The binder covered a surface of an FkbM family methyltransferase from Pseudomonadota where the start of the target's chain lay beside a later strand and a short helix. The strands offered mostly nonpolar side chains, with polar groups and loops around them. All structures and binding effects described here were computed rather than measured, and however plausible, they remain predictions.

Target sequence: MPTIELRRTKRTKPESTYLRQFANNVTSQYGEDGIIDKILDLIGRTDAWCVEFGAWDGKYLSNTWDLINNKGWSAVLIEGDQARHESLADLHKVRTGEVFVEHAFVGWEGDSSLDNILARTPIPSKFNVLSIDIDGNDWHVWSALTNYRPRLVVVEFNPSAGNELYFVQDADPSLNQGASLLAFIDLAKRKGYELVATTYANAFFVLAEDL

Starting minibinder, 94 residues: GLTPKELKQNKLIADWIERRTKKILKLLEKSKLSDEKKKEVRKMANATLAKVEVVRKSGYDRKLVYKALISKMEAYGKAFGKDGKFSDDLLNDL

Predicted starting complex, target first:
Amino acid sequence: MPTIELRRTKRTKPESTYLRQFANNVTSQYGEDGIIDKILDLIGRTDAWCVEFGAWDGKYLSNTWDLINNKGWSAVLIEGDQARHESLADLHKVRTGEVFVEHAFVGWEGDSSLDNILARTPIPSKFNVLSIDIDGNDWHVWSALTNYRPRLVVVEFNPSAGNELYFVQDADPSLNQGASLLAFIDLAKRKGYELVATTYANAFFVLAEDL
Amino acid sequence: GLTPKELKQNKLIADWIERRTKKILKLLEKSKLSDEKKKEVRKMANATLAKVEVVRKSGYDRKLVYKALISKMEAYGKAFGKDGKFSDDLLNDL
Repeated sequence: MPTIELRRTKRTKPESTYLRQFANNVTSQYGEDGIIDKILDLIGRTDAWCVEFGAWDGKYLSNTWDLINNKGWSAVLIEGDQARHESLADLHKVRTGEVFVEHAFVGWEGDSSLDNILARTPIPSKFNVLSIDIDGNDWHVWSALTNYRPRLVVVEFNPSAGNELYFVQDADPSLNQGASLLAFIDLAKRKGYELVATTYANAFFVLAEDL
Repeated sequence: GLTPKELKQNKLIADWIERRTKKILKLLEKSKLSDEKKKEVRKMANATLAKVEVVRKSGYDRKLVYKALISKMEAYGKAFGKDGKFSDDLLNDL
């Protein structure tokens, strides 16, 4: 059974709504490209590496395509579906940065864990952007990540659960219920992150040490 | 049986599901969604309210609370999510 709890929560701080004015899409869905750019301007840019998984074809509704193709970032792109993996690999044949296209279904344990997938690449442990959008087990995948500390995490939450509900689906690849914003806030705090912005379905967390 | 703490939580969750589902119905009628989409969401929301009554009659059974919650989340997603042609104006009202 999933973890479910009603909690009282306070309104988002004014700074978390500040970043939404910079919302802009190159390939993202809800303005994430512009918000990512503004956050990186504010916290600085150290390594130009990003990770995205669960992407459709690497471009459509992608939070990282702009960074890779227009800004020359290196990347790890992860896709388990054979046809989508092949499309993703073809899209990224010519790059300024290094792009690693990994054929895997991302999970939370063993060879499918994000720790183990990333270990097959030269990505640094403190890379700049992790984008998580796998339609369900997002919380569990991030929870299991221990060997890497991305400076900015963009993660899809299920807004239908509302801000008062702590909800995390069971760790089950057949489920697509996801987790609530409150559940991601609690997870992020345990990992040393602060919430800095939301869009409709994405939350933006920055390492507290980089704020 | 449920502990007193679990019973209190399940009562709060059931009441919350009902309140949010009624809010969905209220916002739905103001929305620019097609009449066909409104009918579908209304049906889902009314089914959710019926599930809340089943929860209450059961003595707040955990599995029935979960089913009602999922039903509410699906109605919300149909109305306001990717499938519901989301509107920023409606989201700001929530």

The binder's first helix brought Q9, I13 and W16 against target L6, with W16 also reaching target E164 and L165. Its third helix ran from target M1 across I4 and F167 to S160. Farther along the chain, binder F86 and L91 rested on target Y200. This design served as the current lead at the outset.

The first mutant carried Q9W, in the first helix, where the glutamine had hydrogen-bonded to the backbone of target L6. After this swap, the binder was predicted to bind more loosely. The complex could not be modelled with confidence, so no new contacts could be assigned. A bulky indole was probably a poor substitute for a slender amide beside the target's backbone. Q9 was kept.

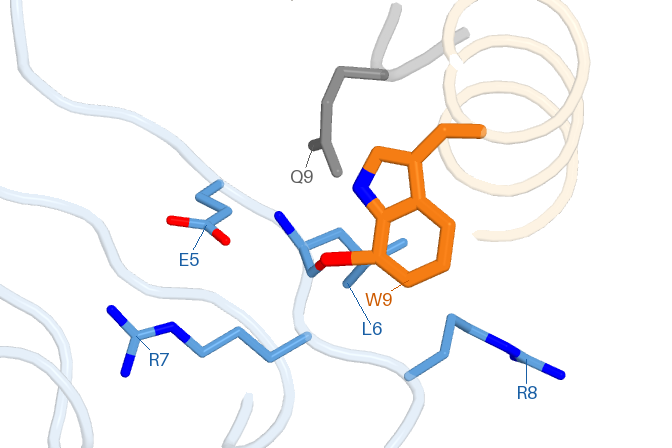
Q9W, with the old side chain in gray, the new one in orange and target E5, L6, R7 and R8 in blue. Throughout, dashed lines are the polar contacts of just the one model drawn; some don't hold up in repeat predictions, and the text doesn't count them.

L91T changed the fourth-helix leucine that leaned on target Y200. Were the binder to take on this swap, the expected result would be little change in binding. The threonine found no steady partner, and binder F86 also came away from Y200, suggesting that neither contact contributed much. The current lead stayed as it was.

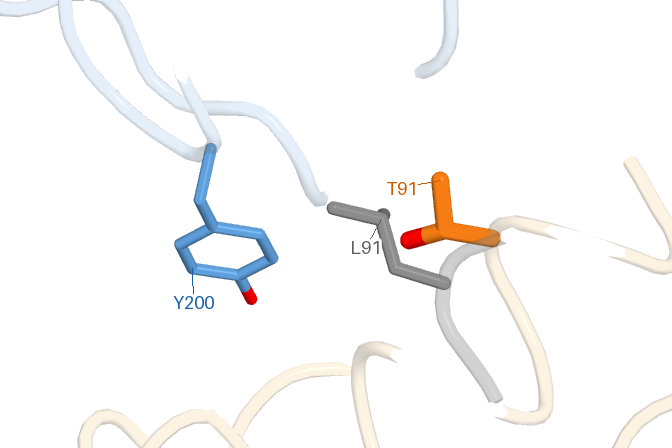
L91T beside target Y200.

Y76F removed the hydroxyl from a third-helix tyrosine that lay against target S160. In this binder, the swap boosted predicted binding. The phenylalanine touched P159 as well as S160 on the target's short helix, while binder F86 lost its contact with target Y200. A plain aromatic ring may have settled more easily against the nonpolar proline in this setting. The mutant became the current lead.

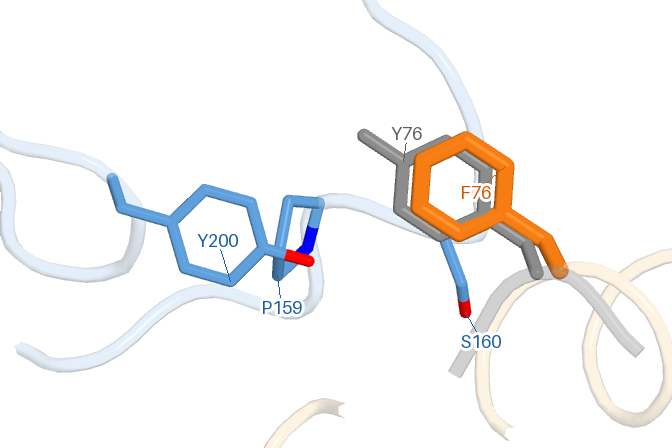
Y76F with target P159, S160 and Y200.

Y66M replaced a third-helix tyrosine that touched target M1, P2 and I4 and hydrogen-bonded to target Q177. The binder with Y66M was a weaker predicted hit than the current lead. Methionine still reached P2 and I4, but gave up M1 and the bond to Q177. The site seemed to use both the tyrosine's broad ring and its polar tip, and Y66 was retained.

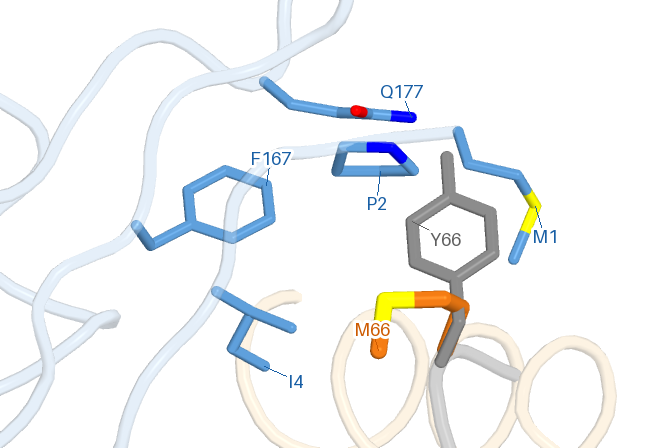
Y66M with target M1, P2, I4, F167 and Q177.

M73F altered a third-helix methionine that sat against target S160, A161 and F167. The calculations estimated that the swap boosted binding. Phenylalanine kept those partners and added target L165. Elsewhere, binder W16 now reached target A161, and binder Y66 reached target F167. The rigid ring probably filled the space between the target's helix and strand more fully than the flexible methionine had. M73F/Y76F became the current lead.

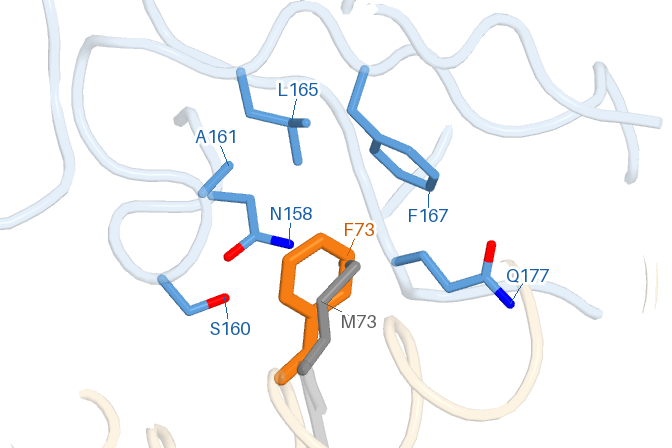
M73F among target N158, S160, A161, L165, F167 and Q177.

Q9H returned to the first-helix glutamine and its hydrogen bond to the backbone of target L6. This swap within the binding region was computed to strongly disfavor binding. The histidine only grazed target I4, E5 and L6, the binder moved on the target, and binder Y66 parted from target F167. As with tryptophan, a ring apparently could not reproduce the reach and geometry of the glutamine's amide. The swap was dropped.

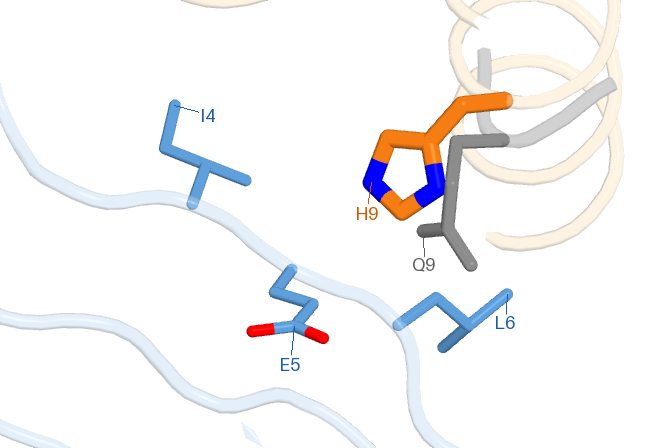
Q9H beside target I4, E5 and L6.

Y66W enlarged the third-helix tyrosine, which in the current lead touched target M1, P2, I4 and F167 and both touched and hydrogen-bonded to Q177. After the swap, the binder was expected to bind more loosely. Tryptophan held on to M1, P2 and I4 but lost F167 and Q177. Since methionine had also forfeited the bond to Q177, the tyrosine hydroxyl looked like the feature that greater bulk could not replace. Y66 stayed.

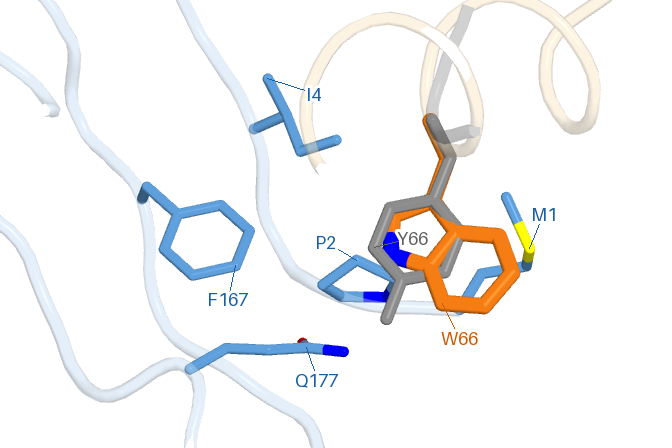
Y66W with target M1, P2, I4, F167 and Q177.

D89E lengthened a fourth-helix aspartate that had no lasting contact with the target. Were the binder to adopt it, the predicted result would be essentially unchanged binding. The glutamate likewise found no partner, as might be expected of a swap that preserved charge away from the interface. Binder Y66 lost its contact with target F167, hinting that this particular contact mattered little. The swap was not carried forward.

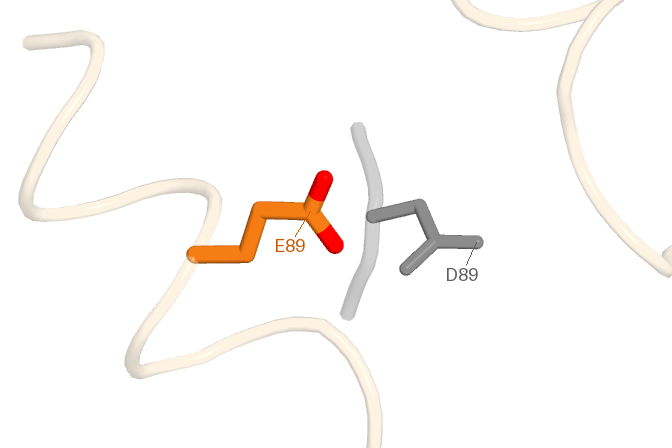
D89E, with the old binder laid onto the new pose and no target residue close enough to be drawn.

L91V put a shorter, branched side chain in place of the fourth-helix leucine next to target Y200. In this binder, the swap did not appreciably alter predicted binding. Valine made no steady contact, while binder K72 gained a hydrogen bond to target S160. As with threonine, the leucine's contact appeared dispensable. The current lead was unchanged.

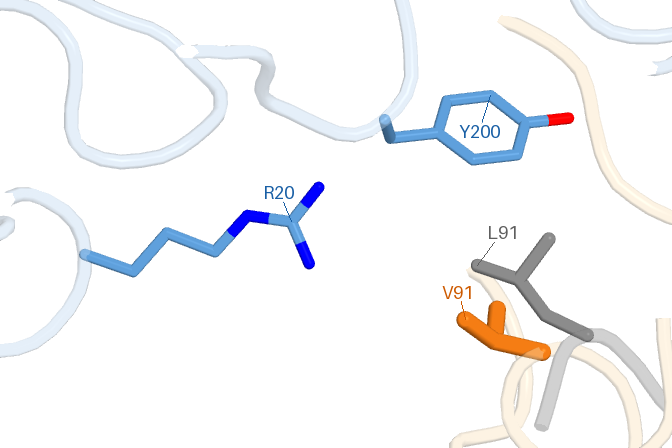
L91V with target R20 and Y200.

F73Y added a hydroxyl to the third-helix ring nestled against target S160, A161, L165 and F167. The binder with F73Y came out as a weaker computed hit than the current lead. Tyrosine kept S160, A161 and F167 but lost L165, and binder Y66 no longer reached target F167. The hydroxyl was probably hard to accommodate in this largely nonpolar spot and may have displaced the ring. F73 was kept.

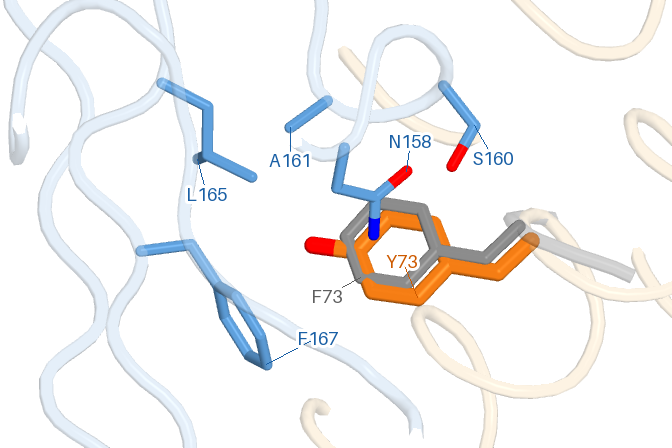
F73Y among target N158, S160, A161, L165 and F167.

F76Y restored the original third-helix tyrosine where phenylalanine by then touched target P159, S160 and Y200. The calculations estimated that binding stayed about the same. The tyrosine lost Y200 but lay against both P159 and S160. The earlier gain from Y76F therefore seemed to depend on context, perhaps because with F73 present either ring could reach the proline. The current lead retained F76.

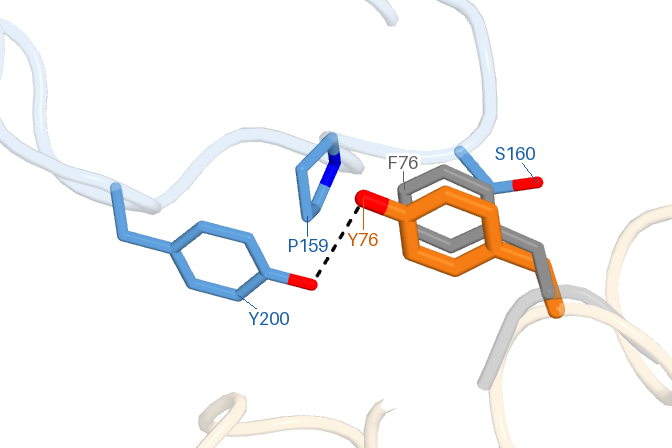
F76Y with target P159, S160 and Y200.

L91E placed a negative charge in the fourth helix, where leucine had rested on target Y200. The swap had a neutral influence on modelled binding. The glutamate left Y200 and formed a salt bridge with target R20. Such a pair may barely repay the cost of stripping water from its charges, and this position had also been indifferent to threonine and valine. L91 remained.

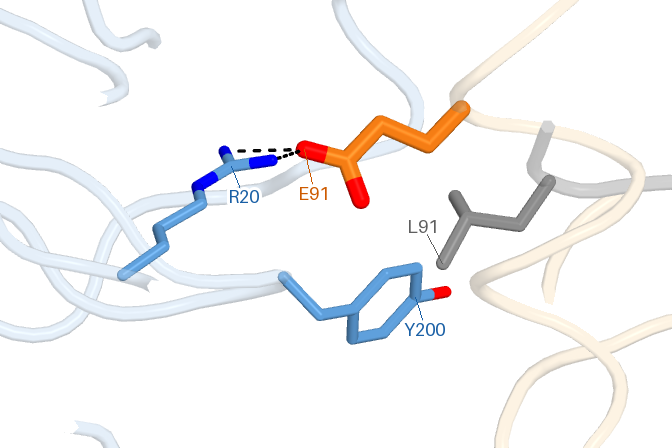
L91E with target R20 and Y200.

F73L exchanged the third-helix ring that touched target S160, A161, L165 and F167 for a branched aliphatic side chain. After this swap, the binder was predicted to bind far more loosely. No reliable bound arrangement emerged, which left the leucine's contacts unknown. Nonpolar character alone seemed insufficient, possibly because leucine lacked both the reach of methionine and the flat face of phenylalanine. The mutant was set aside.

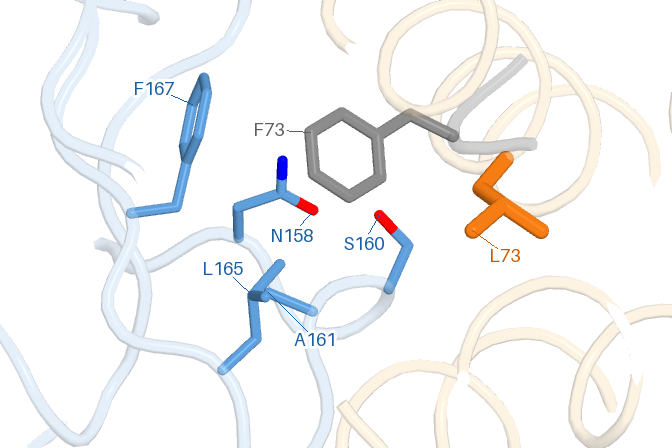
F73L, laid onto the earlier design's pose, with target N158, S160, A161, L165 and F167.

F73N put a small amide in place of the same ring, facing target S160, A161, L165 and F167. Were the binder to take on F73N, the computed result would be a large loss of binding. Its placement on the target was again too uncertain to read contacts from. A short polar side chain would presumably leave the site underfilled and offer little to L165 and F167. The current lead kept F73.

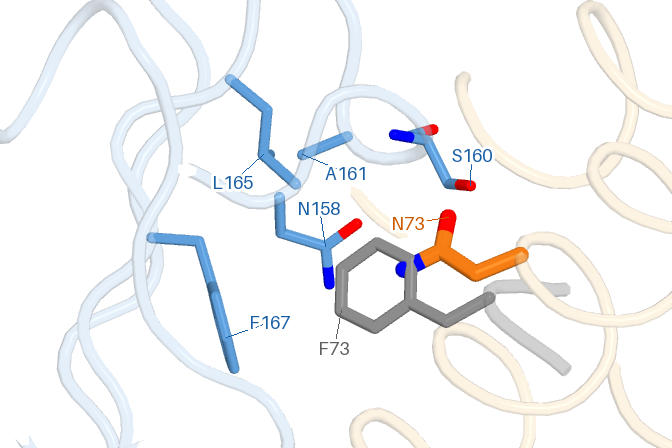
F73N with target N158, S160, A161, L165 and F167.

K72Y replaced a third-helix lysine that hydrogen-bonded to the backbone of target S160. In this binder, the swap boosted predicted binding. Tyrosine preserved the backbone bond and also lay against S160. The binder's own R20 gained a hydrogen bond to that residue's backbone too, while binder K8 came close to the like charge of target R8. The closer fit around S160 probably outweighed any repulsion, and the swap was carried forward.

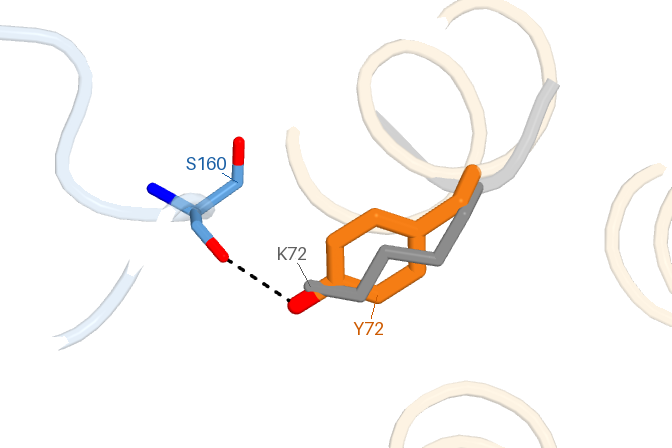
K72Y beside target S160.

The best design overall was K72Y/M73F/Y76F. It was predicted to bind far better than the starting design, and its interface was modelled with confidence.

Final sequence: GLTPKELKQNKLIADWIERRTKKILKLLEKSKLSDEKKKEVRKMANATLAKVEVVRKSGYDRKLVYKALISYFEAFGKAFGKDGKFSDDLLNDL

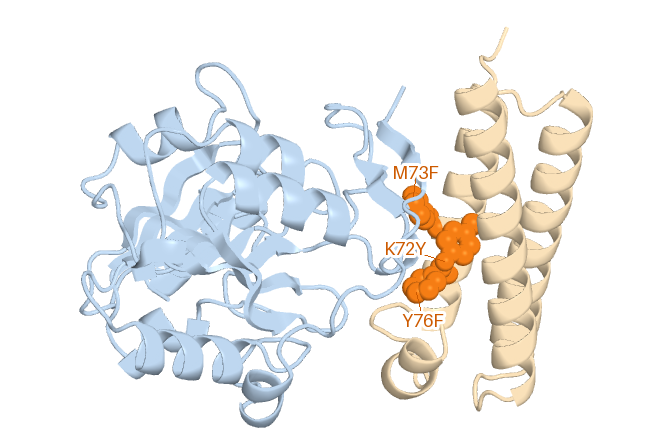
The whole final complex, with the target in pale blue, the binder in pale orange and the side chains that differ from the start as orange spheres.

The predictions favored a binder that covered target P159, S160, A161, L165 and F167 with aromatic side chains from its third helix. Binder position 73 preferred phenylalanine: methionine and tyrosine fared worse, and leucine and asparagine far worse. Position 72 favored a tyrosine that combined packing with a backbone hydrogen bond. Position 76 accepted either phenylalanine or tyrosine once F73 was present. Binder W16, L69 and I70 also lined the interface, although no swap tested them.

The predictions also favored keeping precisely placed polar groups, namely binder Q9 against the backbone of target L6 and binder Y66 bonded to target Q177. Swaps at binder positions 89 and 91 made little computed difference, even when they added a salt bridge. The changes to avoid, on this evidence, were rings at position 9, loss of the tyrosine at 66, and shorter or more polar side chains at 73.